A binder that covers a mixed surface has to solve two chemical problems at once: burying nonpolar side chains, and finding partners for the charged groups that lose water beside them. The site considered here, on the putative Se/S carrier protein-like domain-containing protein from Anaerococcus, presented both kinds of group across its helices, strands and loops.

Target sequence, possibly one domain of the protein: MPSTLAKEIEHILFSFDTTSAAMAALDKTEHLAGARLIPLPTEIGAGCGFCLRVEKKELENALNILDKADYHKVYTLYHEGKKRVIEEYVL

Starting minibinder, 87 residues: NSLSEALKEAGLTLEQLLQIISNLMDVTLAYIVKKYRRMGKKFTKADIEKHVEEFVEDAGEGLGGLITDEIKEKMRKKFTEMLRKAN

The two are predicted to dock like this:
């Protein structure tokens, strides 16, 4: 993991294959800081999906709660100036 | 128009955008209702206002420029009505 990425990361996003999976993940993680569902960011792709967003500091807690089968991919969200950057986070 | 251009860049039709917003409203409402039921509480006016603004912010975070000021105002009105009805 590049140090610049860790320094600048604001949120962690989990993507899902279904709305049911997204709701189940939110239910499991509802106690984590900033946990909420957002629409799938357009940078990731065109679609009608949802992401679970958590604060950066909650990444390890979320990974302890969610099994690999509970989500599709993990992303980091940060800004470079005014430009929002979303990148896949490979575990 | 600029919304039409943004939709093309995102690979979405207006109908798809509105469906995404509608689905997010339904999911968010279900979550909020469940949370308040666990606490044995009803929504105050302040709670509704807070949840509506958080919802608008979350939609904008996901969809960016697709969430125009006009869409935000319609979202506020509709989600406020949904929360009031669920209370």
């Amino acid at each position: 993991m590049p140090s610049t990425l860790a320094k600048e990361i604001e949120h962690i996003l989990f993507s899902f294959d279904t709305t049911s999976a997204a709701m189940a993940a939110l239910d499991k993680t509802e106690h984590l800081a900033g946990a909420r569902l957002i629409p799938l960011p357009t940078e990731i792709g065109a679609g009608c999906g949802f992401c679970l967003r958590v604060e950066k500091k909650e990444l390890e807690n979320a990974l302890n709660i969610l099994d690999k089968a509970d989500y599709h991919k993990v992303y980091t969200l940060y800004h470079e100036g005014k430009k929002r950057v979303i990148e896949e986070y490979v575990l | 128009n600029s919304l039409s251009e943004a939709l093309k860049e995102a690979g979405l039709t207006l109908e798809q955008l509105l469906q995404i917003i509608s689905n997010l409203m339904d999911v968010t409402l279900a979550y909020i209702v469940k949370k308040y039921r666990r606490m044995g509480k009803k929504f105050t006016k302040a709670d509704i206002e807070k949840h509506v603004e958080e919802f608008v912010e979350d939609a904008g975070e996901g969809l960016g420029g697709l969430i125009t000021d006009e869409i935000k105002e319609k979202m506020r009105k509709k989600f406020t009505e949904m929360l009031r009805k669920a209370n």

The binder's second helix laid Ile20, Leu24 and Val27 against the target's Cys48, Pro39, Phe50 and Met23, and farther along offered positive charges to target Asp27 and Glu30. Its third helix met the target strands carrying Arg36, Ile38 and Arg53. All structures and effects were computed, and none came from experiment. Each round was compared with the template, meaning the best design up to that point.

Round 1 combined A10M and L24V. Binder Ala10, in the first helix, touched target Thr42, while Leu24 rested against target Pro39 and Phe50. The pair was predicted to be tolerated, with little change, and the template stayed. Both new residues kept the same partners, suggesting some latitude in nonpolar side-chain size.

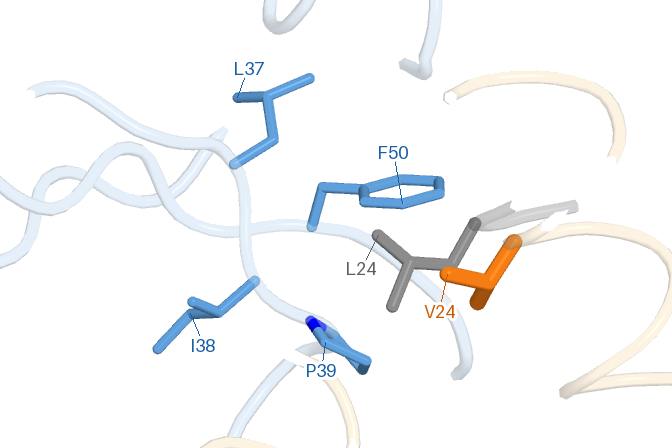
L24V near target Pro39 and Phe50, with the old side chain in gray, the new one in orange and target residues in blue. Only one of the repeated predictions is pictured each time, with dashes for its possible hydrogen bonds; the text counts only contacts that most of the models share.

In round 2, K34I replaced a second-helix lysine salt-bridged to target Asp27, and L63A shortened a third-helix leucine lying on target Pro39. The modelled interaction got weaker. The variant could not be placed reliably, and either the missing charge or the smaller nonpolar surface might have been responsible.

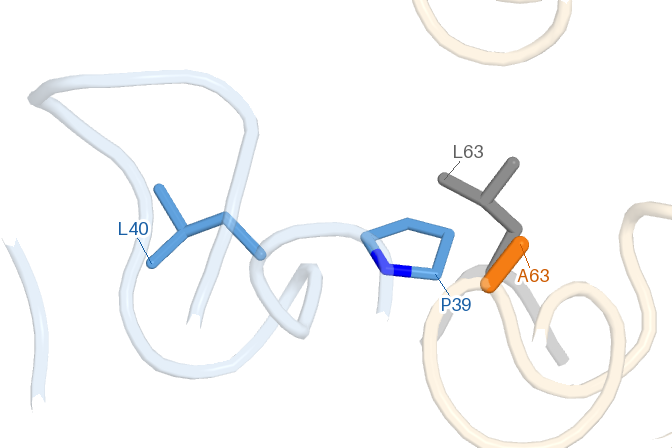
L63A beside target Pro39 and Leu40.

Round 3 tested G62S at a third-helix glycine that only grazed the target's Ile38 to Thr42 stretch and Arg84. This was computed to be unfavorable. Serine touched target Pro39 and made a backbone hydrogen bond to target Arg84, and binder Asp58 gained a salt bridge to target Arg53, so the contacts did not explain the decline.

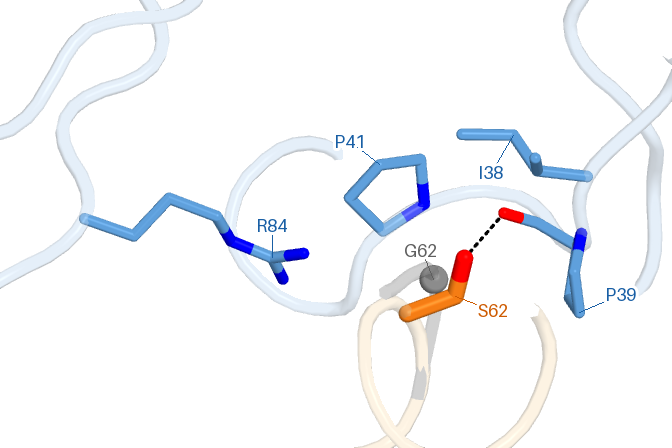
G62S among target Ile38, Pro39, Pro41 and Arg84.

Round 4 changed only the binder's Leu63, which lay on target Pro39, through L63H. The variant was expected to be a weaker binder. No dependable bound structure emerged, but a polar imidazole was plausibly a poorer match than leucine for the hydrocarbon ring of proline.

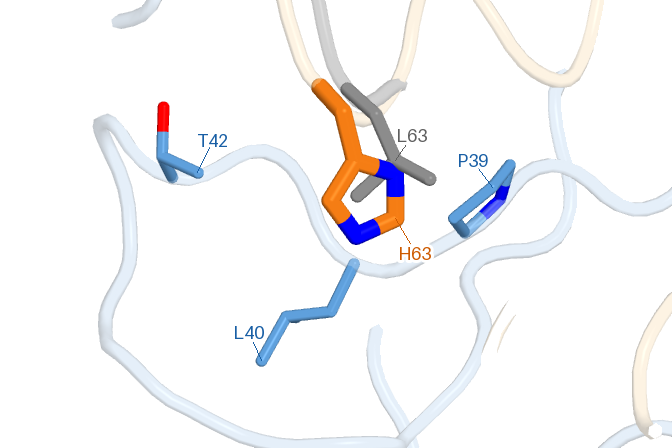
L63H with target Pro39, Leu40 and Thr42.

V27N, in round 5, put an amide where the binder's valine had touched target Met23. The modelled interaction stayed about the same, and the mutation was not kept. Asparagine leaned on target Thr19 and Phe50 instead, and binder Lys35 paired with target Glu30, perhaps offsetting the lost contact.

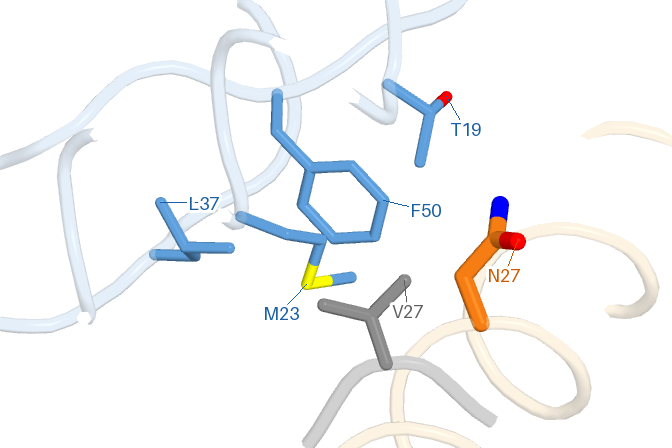
V27N near target Thr19, Met23 and Phe50.

Round 6 joined N23R with E61L. Binder Asn23, in the second helix, lay against target Phe50. Binder Glu61, in the third, touched target Ile38, formed a salt bridge with Arg53 and made a backbone hydrogen bond to Arg84. The variant was expected to be a much stronger binder and became the template.

The new Arg23 kept the contact with target Phe50 and added a hydrogen bond to target Thr19. Leu61 gave up the salt bridge, but retained the other contacts and reached target His11, while binder Glu57 paired with target Arg36. Leucine may have suited a patch built from isoleucine, a histidine ring and the hydrocarbon stem of arginine, although this round could not separate the two mutations.

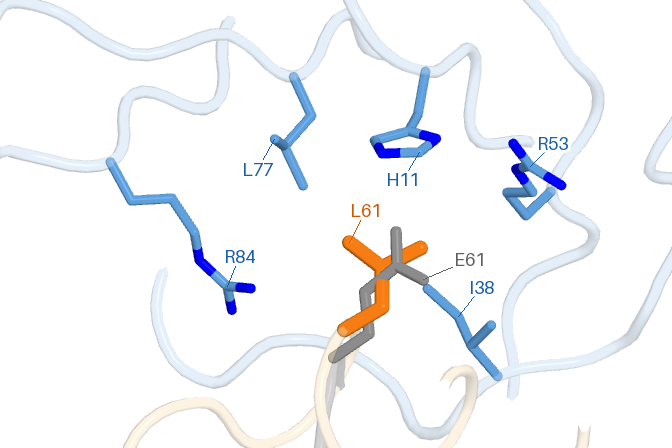
E61L among target His11, Ile38, Arg53, Leu77 and Arg84.

Round 7 introduced Y31R and D58W. The second-helix tyrosine had touched target Leu26 and hydrogen-bonded to Glu30; the third-helix aspartate had lain against target Ile38 and formed a salt bridge with Arg36. Together the mutations were predicted to be severely damaging. No trustworthy complex was obtained. Losing either polar pairing, or crowding the target strand with an indole, could have contributed.

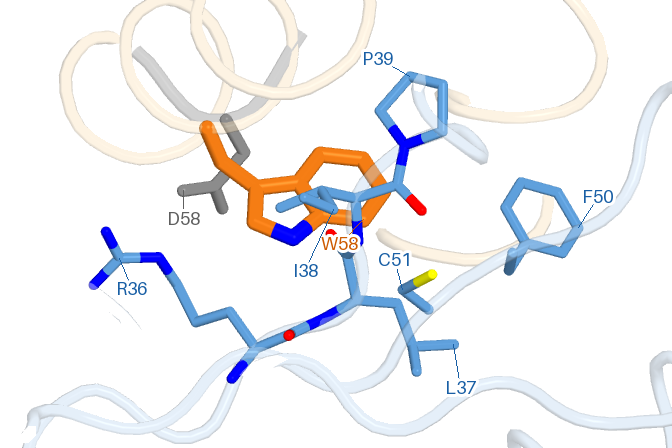
D58W, overlaid on the template's pose, near target Arg36, Leu37 and Ile38.

Round 8 paired A59I, at a third-helix alanine that just brushed target Pro39, with L61M, at the leucine contacting target His11, Ile38 and Arg53. The modelled interaction got much weaker. Isoleucine now pressed on Pro39, and methionine lost His11 while keeping the other partners. The added bulk may have shifted the helix, or flexible methionine may have fitted less snugly.

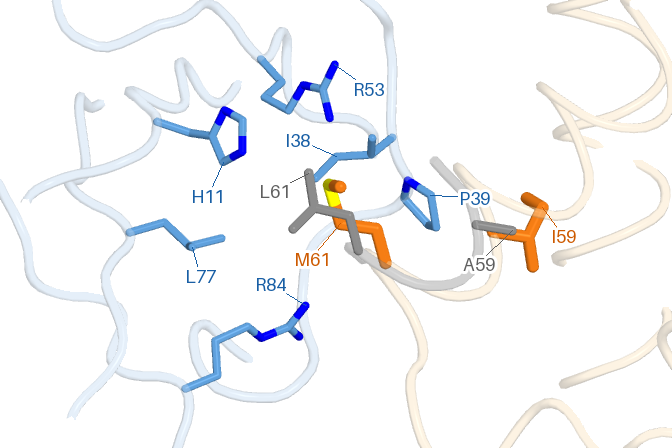
L61M and A59I with target His11, Ile38, Pro39 and Arg53.

In round 9, G62D altered the binder glycine, which in this template made a backbone hydrogen bond to target Arg84. It was computed to be highly unfavorable. The binder's placement became uncertain despite the nearby target arginines, suggesting that space mattered more here than complementary charge.

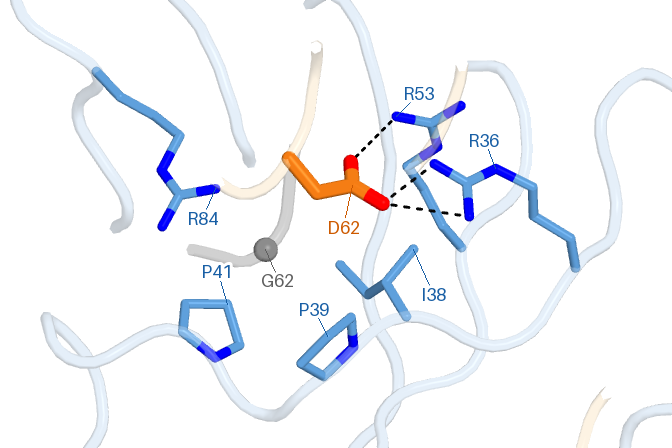
G62D near target Ile38, Pro39, Arg53 and Arg84.

Round 10 tried G62Y at the same glycine beside target Arg84. This variant was expected to be a far weaker binder, and its bound arrangement was unresolved. With small, acidic and aromatic replacements all faring worse, the position probably needed either the close approach or the backbone freedom that glycine allows.

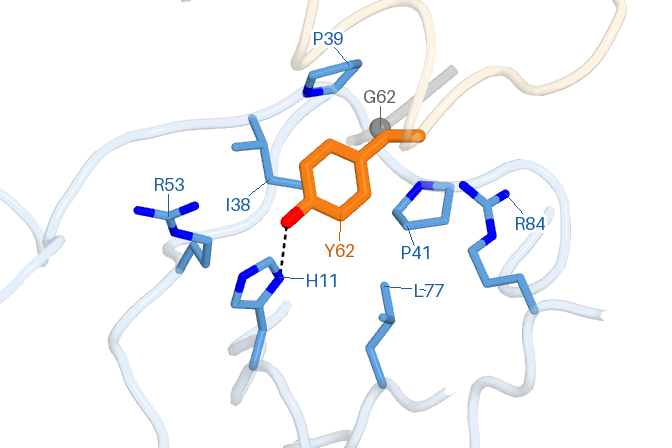
G62Y near target His11, Ile38, Pro39, Pro41 and Arg84.

Round 11 combined R23H, at the arginine touching target Thr19 and Phe50, with D58Y, at the aspartate on target Arg36 and Ile38. The pair was predicted to be very damaging. Both rings kept the packing partners, but the Thr19 hydrogen bond and Arg36 salt bridge disappeared. Binder Glu54 also lost its packing on target Arg36, and binder Glu57 and Arg38 lost their salt bridges to target Arg36 and Glu30, respectively. Packing apparently could not replace this polar network.

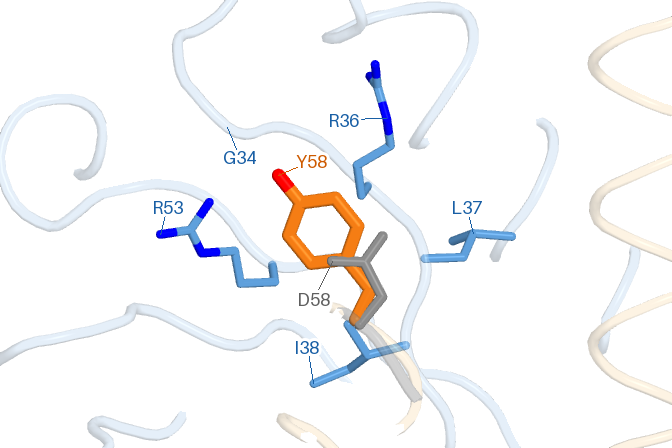
D58Y beside target Arg36, Leu37, Ile38 and Arg53.

In round 12, R23N restored the starting asparagine in place of the arginine on target Thr19 and Phe50, and G65E changed a binder loop glycine with no lasting target contact. The combination was computed to be favorable, and both were carried forward. Binder Asn23 only skimmed target Phe50 and Glu65 found no steady partner, although binder Leu24 now reached target Ile38. Contacts at the mutated sites did not explain the gain, but the Thr19 hydrogen bond was evidently dispensable.

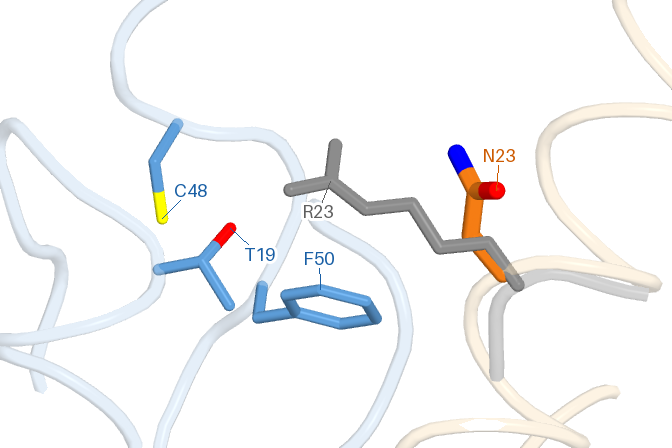
R23N with target Thr19, Cys48 and Phe50.

Round 13 brought L24D, at the leucine covering target Ile38, Pro39 and Phe50, and L66F, at a loop leucine scarcely reaching target Thr42. The modelled interaction got weaker. Phenylalanine settled on Thr42, while aspartate lost Ile38. Binder Ala10 and Val27 left target Thr42 and Met23, respectively, although binder Tyr31 gained contacts with target Met23 and Asp27. One likely cost was stripping water from a carboxylate against a nonpolar patch.

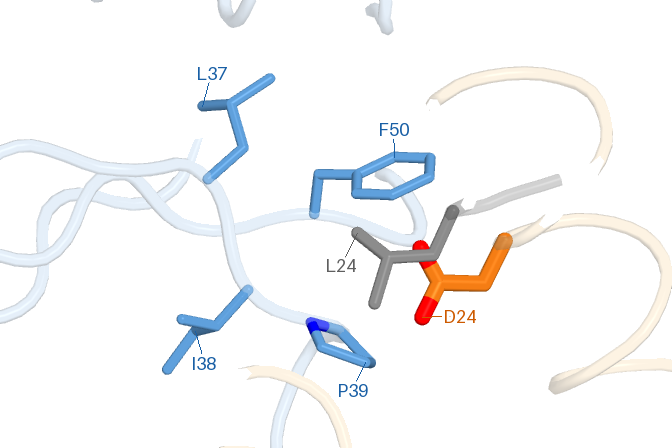
L24D facing target Leu37, Ile38, Pro39 and Phe50.

Round 14 tested E54S at a third-helix glutamate that lay along target Arg36 and paired with its charge. The mutation was predicted to be damaging. Serine made no persistent target contact, and binder Leu24 slipped off target Ile38. A short, neutral side chain presumably lacked both the reach and the charge to engage the arginine.

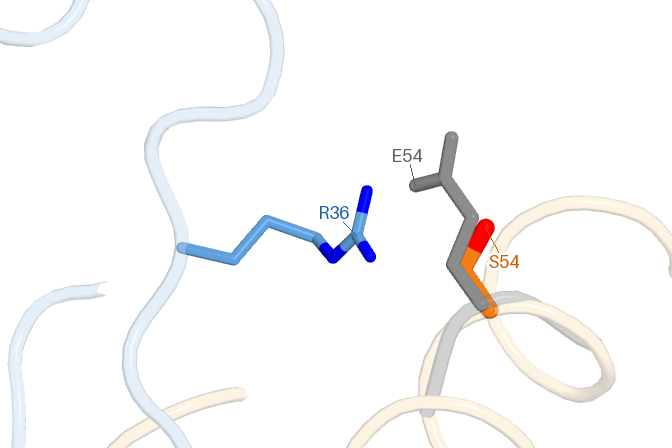
E54S opposite target Arg36.

In round 15, Y31W enlarged the ring contacting target Leu26 and Glu30, and L61A trimmed the leucine then nestled among target His11, Ile38, Arg53 and Leu77. The variant was expected to be a weaker binder. Tryptophan touched both former partners and hydrogen-bonded to target Asp27, whereas alanine kept only target Ile38 and the backbone bond to Arg84. Binder Leu24 lost target Ile38, and binder Glu57 lost its bridge to target Arg36. Reduced packing at position 61 was a plausible cause, though it was not tested alone.

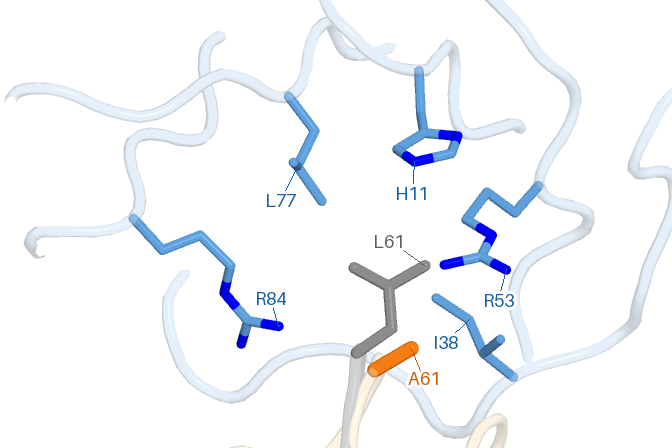
L61A among target His11, Ile38, Arg53, Leu77 and Arg84.

Round 16 made F55V, at a third-helix phenylalanine with no regular contact with the target. It was predicted to be advantageous and entered the template. Valine had no such contact either, so the interface offered no direct explanation; altered packing between the binder's own helices was one possibility.

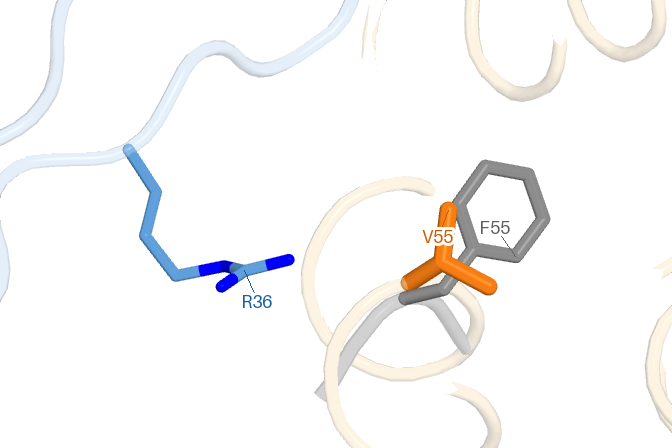
F55V shown with target Arg36.

D58M, in round 17, replaced the binder aspartate that touched target Ile38 and bridged to Arg36. The modelled interaction became far weaker. Methionine lay against target Arg36 and Leu37 without an ion pair, and binder Ile20, Leu24 and Glu54 lost packing on target Pro39, Ile38 and Arg36, respectively. New contacts from binder Val27 to target Thr19 and binder Lys35 to target Glu30 did not compensate. As a single mutation, this gave the clearest evidence that the site favored a compact acid.

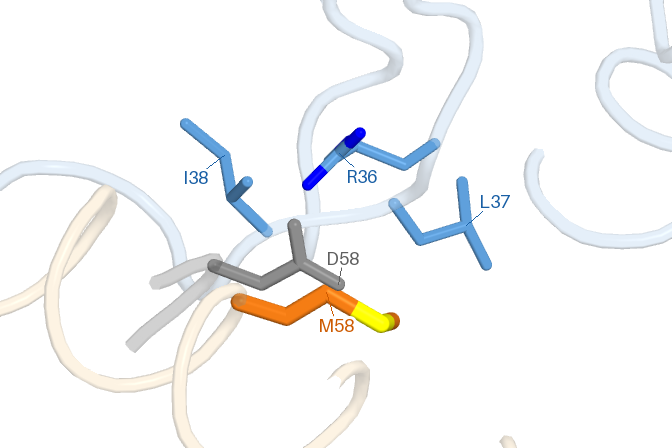
D58M against target Arg36, Leu37 and Ile38.

Round 18 combined K34M and D58P, at binder residues salt-bridged to target Asp27 and Arg36, respectively. The pair was computed to be strongly unfavorable. Methionine hardly reached Asp27, and proline touched target Arg36 and Ile38 but supplied no charge. Binder Arg38 lost its bridge to target Glu30, although binder Tyr31 and Leu61 gained packing on target Asp27 and Leu77. The missing ion pairs probably mattered, and proline may also have distorted the helix.

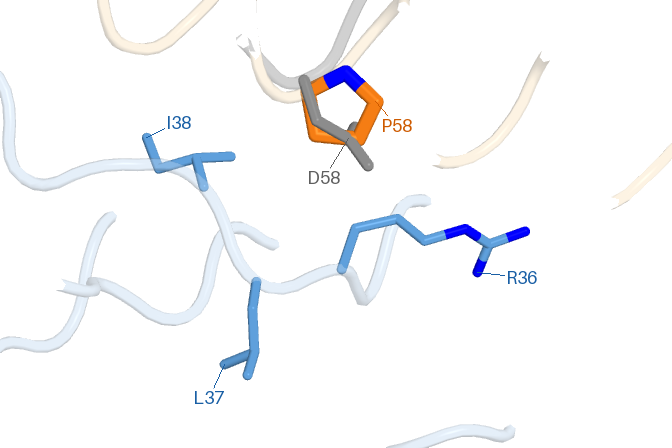
D58P next to target Arg36, Leu37 and Ile38.

The best design overall was the template from round 16. It differed from the start by F55V, E61L and G65E, and was expected to be a much stronger binder, with a confidently modelled interface.

Final sequence: NSLSEALKEAGLTLEQLLQIISNLMDVTLAYIVKKYRRMGKKFTKADIEKHVEEVVEDAGLGLGELITDEIKEKMRKKFTEMLRKAN

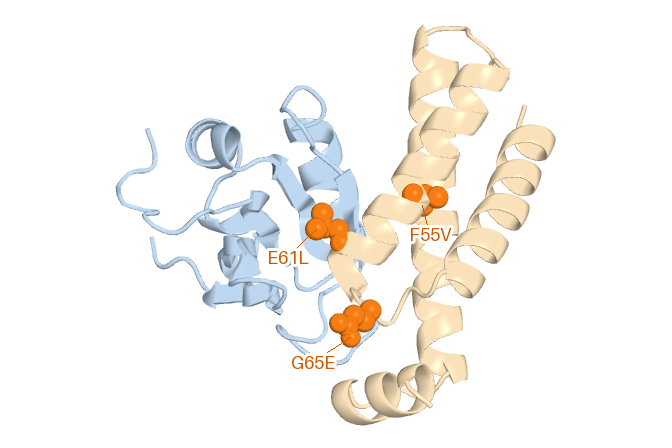
The whole final complex, with the target in pale blue, the binder in pale orange and side chains that differ from the start as orange spheres.

The predictions favored a nonpolar center, with binder Leu24 over target Ile38, Pro39 and Phe50, binder Leu63 on Pro39, and binder Leu61 against target His11, Ile38 and Arg53. The binder's Ala10, Ile20 and Val27 extended this surface, and its Tyr31 joined packing on target Leu26 to a hydrogen bond with Glu30. Glycine was preferred at binder position 62, which, like 61, made a backbone hydrogen bond to target Arg84. Binder positions 10, 24 and 27 accepted some variation. Away from direct contact, the binder's Val55 was favored, whereas its Glu65 was never assessed alone.

Around that center, the predictions favored complementary charges: binder Glu54 and especially Asp58 for target Arg36, and binder Lys34 and Arg38 for target Asp27 and Glu30, although neither basic residue was tested by itself. They argued against removing either acid, adding a side chain at binder position 62, or making position 63 polar. On the less direct evidence of paired mutations, they also discouraged a charge at position 24, extra bulk at 59, and shortening the leucines at 61 and 63.